Scientist: The target is an Hpt domain-containing protein from Sinomicrobium.

Target sequence: MPYSLEKLEELSDGDRDFITSVVSVFVEETPADMKELEQAVQTGDFDAIYRHAHKIKPNVDLLGMEETTSLIRVLETKAKEHTDISGIKGMYAEVKEQIREVITELKTDFAL

Starting minibinder: NNESKEEFEARYKRDVKRLKKNLKTIEEMIKEDKGPGGDLIFYYAVKDYILMKLEEAEEEKRNQ

Predicted starting complex, target first:
Amino acid sequence: MPYSLEKLEELSDGDRDFITSVVSVFVEETPADMKELEQAVQTGDFDAIYRHAHKIKPNVDLLGMEETTSLIRVLETKAKEHTDISGIKGMYAEVKEQIREVITELKTDFAL
Amino acid sequence: NNESKEEFEARYKRDVKRLKKNLKTIEEMIKEDKGPGGDLIFYYAVKDYILMKLEEAEEEKRNQ
């Protein structure tokens, strides 16, 4: 599964209005956050890469995107250490595709 | 409403217990993910939601 609502359901006692609001914000705001991260990756700006990856991490974590969360944690660590721009670019490409897929599925599943 | 005083007290205790457990869970997630300040917006949205629900439960109890 590309995403899971298990964490949100547990933390909200299954409150569908709250879960829908979190999903709606993710779908609407995360593409812009990813664009900022992409620009930082393209310019090799490690400090900006770190900031934007750190901001996105809770979003993908709360939606149960386990592989994406793992990738963004490693990407974040490399950016904090100012190292391995080639590895960062590869991991960014994977994160981008995984988030795109999840946004598509969330739009269908929540009729957004 | 159809809820007795005893049923309300039982529900209130159950709901508050669950909310406090969930509050501890989100606080642990925030603690594990410390970094640049203010960038855990989604985790804090969940925490604020839980705190709001705890306040609603207290207000309902005061209005009994």
């Amino acid at each position: 599964m590309p995403y899971s609502l298990e964490k949100l359901e547990e933390l909200s006692d299954g409150d569908r209005d709250f879960i829908t609001s979190v999903v709606s914000v993710f779908v609407e705001e995360t593409p812009a956050d990813m664009k900022e991260l992409e620009q930082a990756v393209q310019t090799g700006d490690f400090d900006a890469i770190y900031r934007h990856a750190h901001k996105i991490k809770p979003n993908v974590d709360l939606l149960g995107m386990e592989e994406t969360t793992s990738l963004i944690r490693v990407l974040e660590t490399k950016a904090k250490e100012h190292t391995d721009i080639s590895g960062i670019k590869g991991m960014y490409a994977e994160v981008k595709e995984q988030i795109r897929e999840v946004i598509t599925e969330l739009k269908t599943d929540f009729a957004l | 409403n159809n809820e007795s005083k005893e049923e309300f007290e039982a529900r209130y205790k159950r709901d508050v217990k669950r909310l406090k457990k969930n509050l501890k869970t989100i606080e642990e997630m925030i603690k594990e993910d410390k970094g640049p300040g203010g960038d855990l917006i989604f985790y804090y949205a969940v925490k604020d939601y839980i705190l709001m629900k705890l306040e609603e439960a207290e207000e309902e109890k005061r209005n009994q």

Colleague: All the structures and binding outcomes here are computer predictions, not measurements.

Scientist: What happens with serine in place of the binder's Gly38 and methionine in place of Ala45?

Colleague: Computed binding goes up, and this mutant becomes the template for further edits. In helix 2, Ala45 only grazes the target's Phe18, whereas methionine reaches across its hydrophobic Phe18, Val22 and Val25. Ser38, in the loop, just brushes target His54 and Lys55. The new packing plausibly helps, but the two edits share the credit.

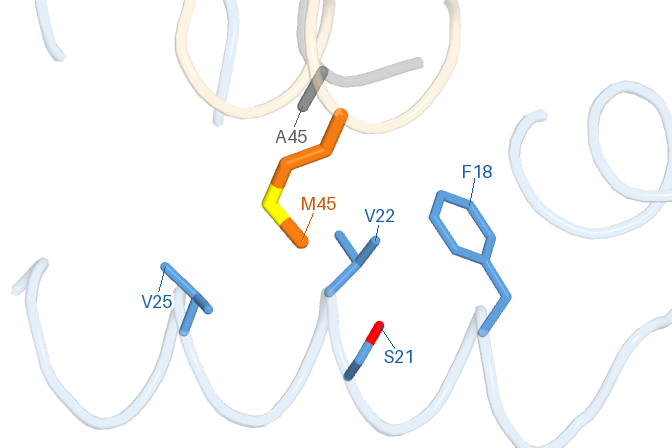
Methionine in place of Ala45, with the old side chain gray, the new one orange, and target Phe18, Ser21, Val22 and Val25 blue. Only one of the repeated predictions is pictured each time, with dashes for its possible hydrogen bonds; the text goes by what most predictions agree on, which may be fewer bonds.

Scientist: What about aspartate in place of Asn22, in the binder's helix 1?

Colleague: It is predicted to bind worse, so Asn22 stays. Both residues rest against target Leu11, but aspartate loses the hydrogen bond to the target's Glu10 backbone. It also brings negative charge near target Glu10 and Asp13, which may be the greater problem.

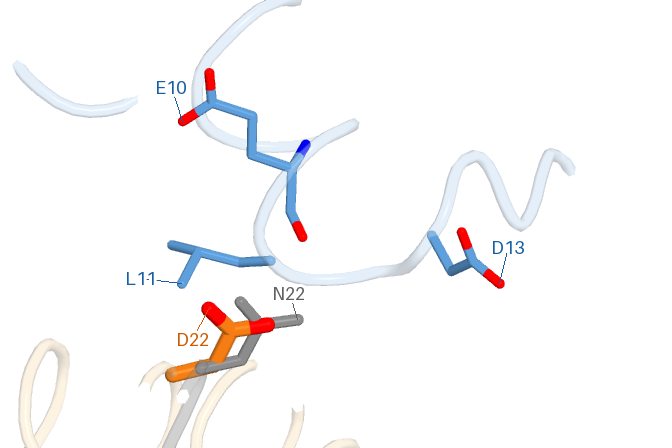
Aspartate in place of Asn22, with target Glu10, Leu11 and Asp13.

Scientist: And lysine in place of Leu40, in the loop?

Colleague: That is a predicted loss, and the template keeps leucine. Leu40 lies against target Pro58, while lysine finds no lasting partner. Polar contacts also shift elsewhere, but a nonpolar side chain probably suits the proline ring better.

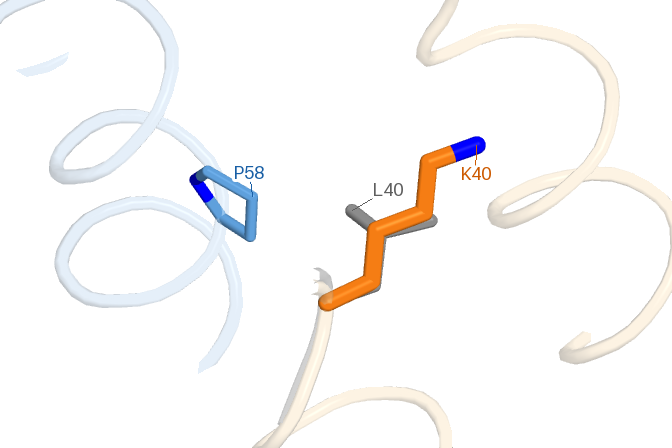
Lysine in place of Leu40, with target Pro58.

Scientist: How does leucine in place of Ile26 fare?

Colleague: Computed binding goes down sharply, so Ile26 remains. Its light touch on target Leu11 disappears, and the binder's Thr25 loses its packing there too. The different branching may alter how helix 1 sits, though such small contact changes hardly explain so large a drop.

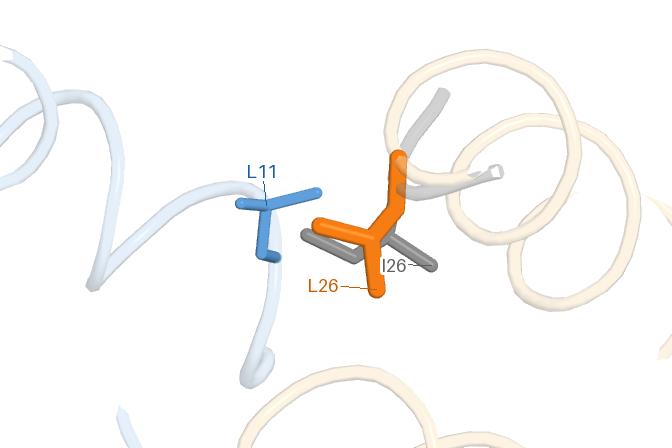
Leucine in place of Ile26, with target Leu11.

Scientist: What does tryptophan in place of Asn22 do?

Colleague: It is predicted to be very damaging and is dropped. The ring meets target Lys7, Glu10 and Leu11, but the backbone hydrogen bond goes. The binder also loses Arg18's salt bridge to target Asp13 and the packing of Thr25 and Leu40, suggesting that the bulk disturbs the wider interface.

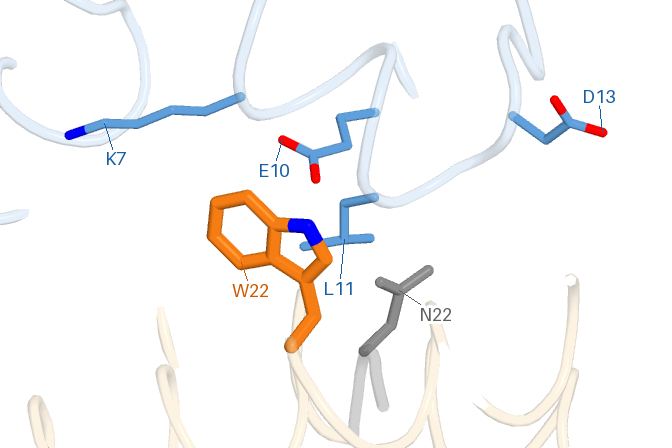
Tryptophan in place of Asn22, with target Lys7, Glu10, Leu11 and Asp13.

Scientist: Suppose the loop has leucine in place of Lys34 and tyrosine in place of Asp39?

Colleague: The pair is predicted to be harmful, and neither is kept. Position 34 skims target His54 either way, while Tyr39 trades a salt bridge with target Lys55 for packing against it. Losing that charge pairing could be the cost, although the edits aren't separated.

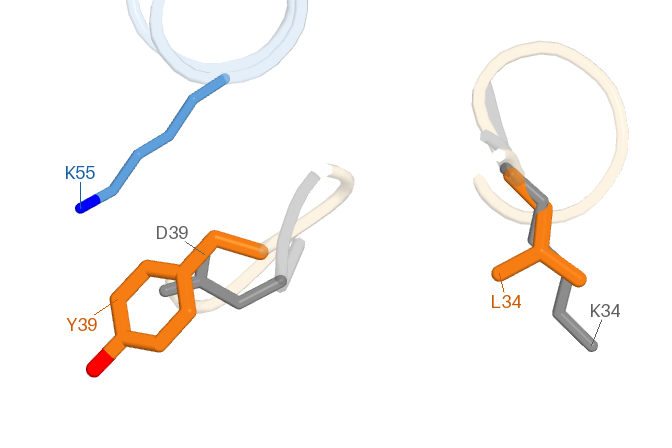
Tyrosine in place of Asp39 and leucine in place of Lys34, with target Lys55.

Scientist: And phenylalanine in place of Asp33?

Colleague: This is a predicted gain and becomes the template. In the loop, Asp33 makes a backbone hydrogen bond to target His54 but sits near the like charge of target Asp61. Phenylalanine removes that charge and settles against the target's His54 and Pro58, while binder Lys34 takes up a backbone bond to His54. Added packing and less repulsion seem to outweigh losses elsewhere, including Asp39's salt bridge.

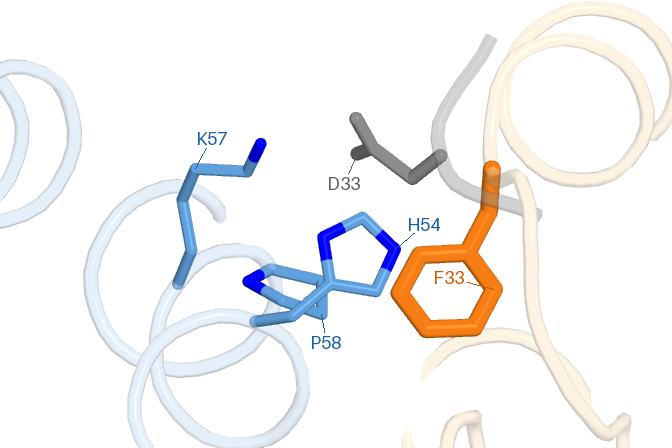
Phenylalanine in place of Asp33, with target His54, Lys57 and Pro58.

Scientist: What about methionine in place of Val46, in helix 2?

Colleague: The mutant is predicted to bind far worse, so valine stays. Methionine keeps valine's contacts with target Leu11 and Phe18 and adds target Leu8, so the contacts don't explain the result. Perhaps this space fits only a compact side chain.

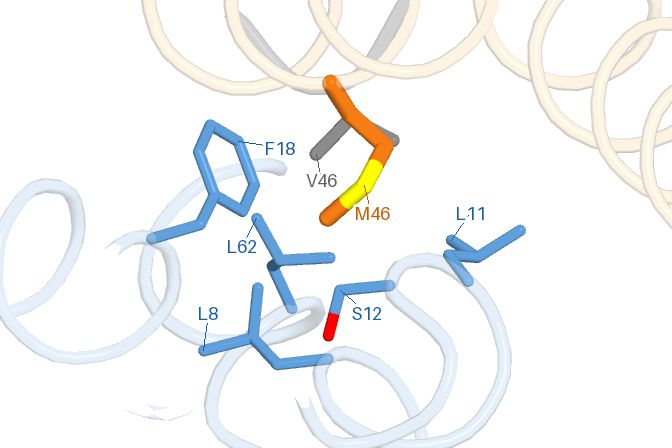
Methionine in place of Val46, with target Leu8, Leu11 and Phe18.

Scientist: And lysine in place of Ala10?

Colleague: Computed binding is about the same, and the template stands. Neither residue at this helix 1 position has a steady contact with the target.

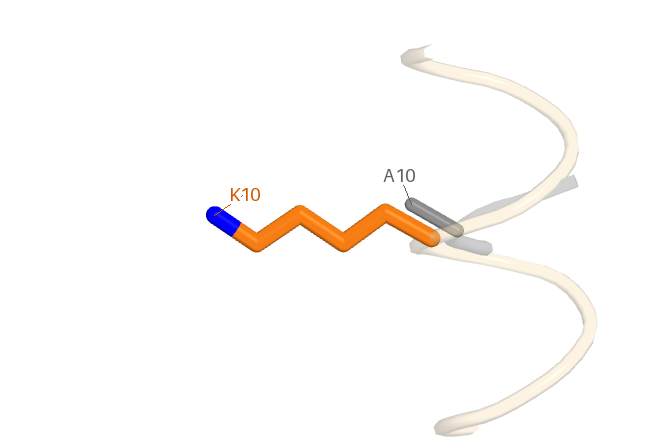
Lysine in place of Ala10, with no target residue close enough to draw.

Scientist: How does leucine in place of Met45 do?

Colleague: Computed binding goes down, so methionine is retained. Met45 spans target Phe18, Ser21, Val22 and Val25, while leucine merely grazes Phe18. Both are hydrophobic, so methionine's longer, flexible reach is probably what counts.

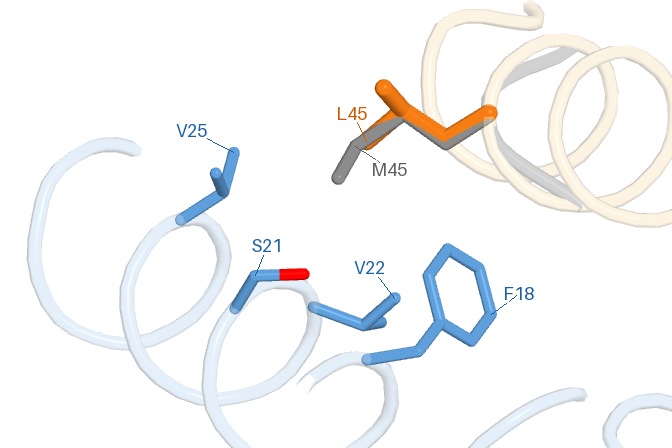
Leucine in place of Met45, with target Phe18, Ser21, Val22 and Val25.

Scientist: What about leucine in place of Phe42?

Colleague: It is predicted to be advantageous and joins the template. From helix 2, leucine keeps the ring's contacts with target Val25, Phe26 and Asn59 and adds the target's Val22 and Leu62, although binder Met45 slips off target Phe18. The smaller side chain appears to fit this mostly nonpolar patch more snugly.

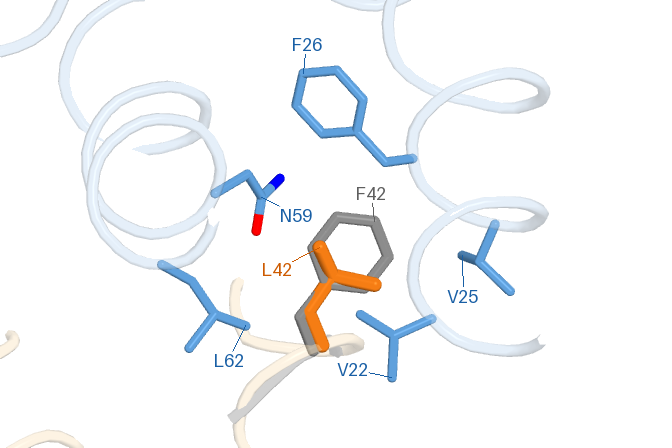
Leucine in place of Phe42, with target Val22, Val25, Phe26, Asn59 and Leu62.

Scientist: And next door, methionine in place of Tyr43?

Colleague: That is predicted to be tolerated, with no clear gain, so tyrosine stays. Tyr43 leans on target Pro58 and Leu62, and methionine holds only Pro58. New salt bridges, from binder Lys21 and Glu32 to target Glu10 and Arg73 respectively, may offset the lost contacts.

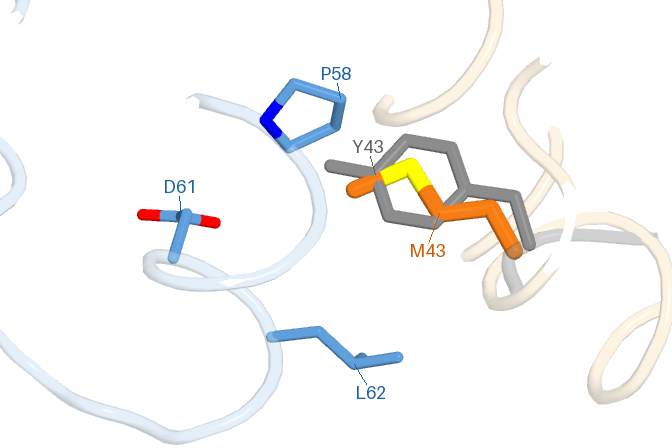
Methionine in place of Tyr43, with target Pro58, Asp61 and Leu62.

Scientist: What happens with valine in place of Asn22?

Colleague: Computed binding hardly moves, and the template keeps asparagine. Valine still sits against target Leu11 without bonding to the target's Glu10 backbone. That bond therefore looks dispensable, which points to charge as the trouble with aspartate and bulk with tryptophan.

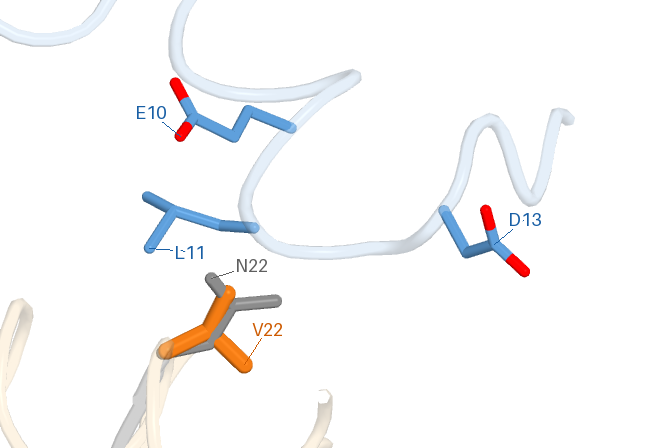
Valine in place of Asn22, with target Glu10, Leu11 and Asp13.

Scientist: How about valine in place of Thr25 with leucine in place of Tyr43?

Colleague: Together they are predicted to be harmless but no better, and aren't carried forward. Val25 preserves the contact with target Leu11, and Leu43 those with target Pro58 and Leu62. Neither original hydroxyl group seems essential.

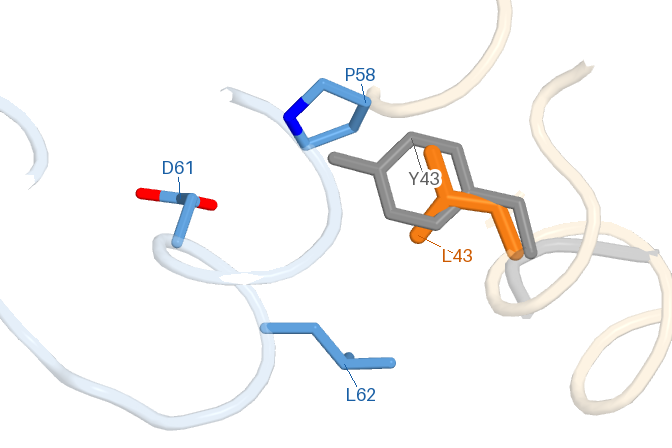
Leucine in place of Tyr43, with target Pro58, Asp61 and Leu62.

Scientist: And glycine in place of Asn22 with alanine in place of Met45?

Colleague: The predicted loss is large, so both are discarded. Glycine gives up the bond to target Glu10 and scarcely reaches target Leu11, while alanine loses the target's Ser21, Val22 and Val25. Both helices shed packing, and glycine may also loosen helix 1, but each edit's share is unclear.

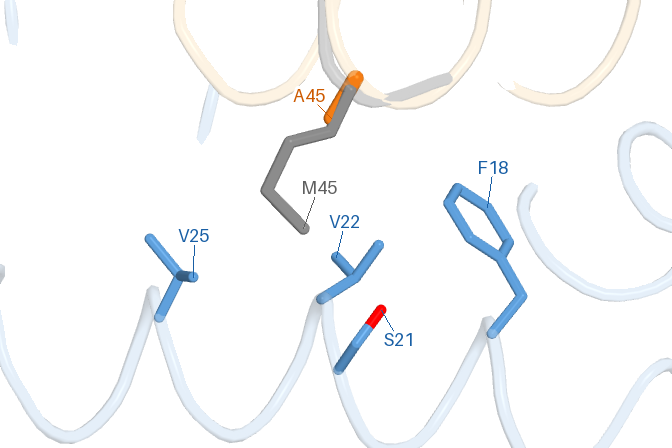
Alanine in place of Met45, with target Phe18, Ser21, Val22 and Val25.

Scientist: What does tryptophan in place of Leu42 do?

Colleague: Computed binding goes down steeply, and leucine stays. Tryptophan retains target Val25, Phe26 and Asn59 but loses the target's Val22 and Leu62. Its double ring is probably too large to settle where leucine does.

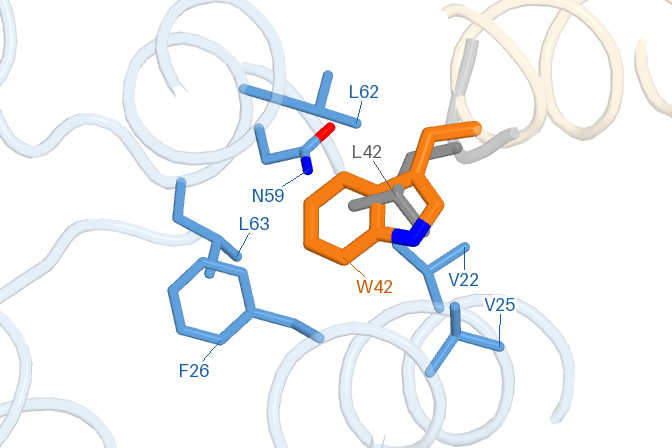
Tryptophan in place of Leu42, with target Val22, Val25, Phe26, Asn59 and Leu62.

Scientist: And arginine in place of both Met52 and Asn63?

Colleague: Predicted binding is essentially unchanged, so the template stands. These helix 2 positions make no lasting contact with the target before or after.

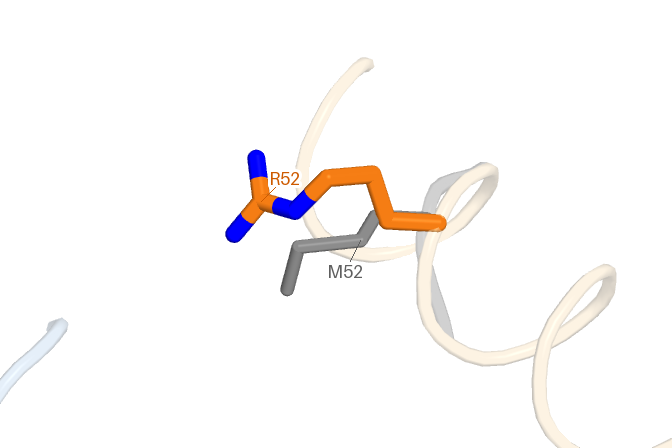
Arginine in place of Met52, with no target residue close enough to draw.

Scientist: Which design comes out best overall?

Colleague: The one carrying Phe33, Ser38, Leu42 and Met45. It is predicted to bind far better than the start, and its interface is modelled with confidence.

Its sequence: NNESKEEFEARYKRDVKRLKKNLKTIEEMIKEFKGPGSDLILYYMVKDYILMKLEEAEEEKRNQ

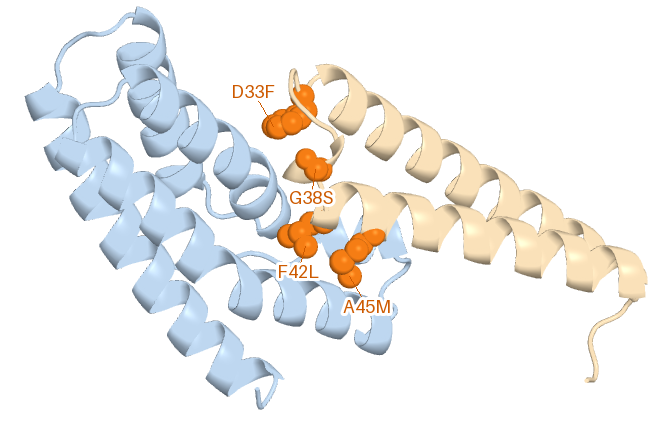
The final complex, with the target pale blue, the binder pale orange and side chains that differ from the start as orange spheres.

Scientist: So what does this target want from a binder?

Colleague: The predictions favor nonpolar side chains closely matched to the space available. On helix 2, that means leucine at 42 and a long methionine at 45 against target Val22 and Val25, and a compact valine at 46 against target Leu11 and Phe18. Position 43 is more forgiving. In the loop, they favor Phe33 against target His54 and Pro58, and Leu40 on that same proline.

On helix 1, they favor isoleucine at 26 and a modest, neutral residue at 22 beside target Leu11. The best design also keeps a salt bridge from Arg18 to target Asp13 and hydrogen bonds from Tyr49 to target Ser12 and Asp15, though neither position is varied. In the binder, the predictions argue against negative charge at 22 or 33, lysine at 40, tryptophan at 22 or 42, a shorter side chain at 45 and methionine at 46.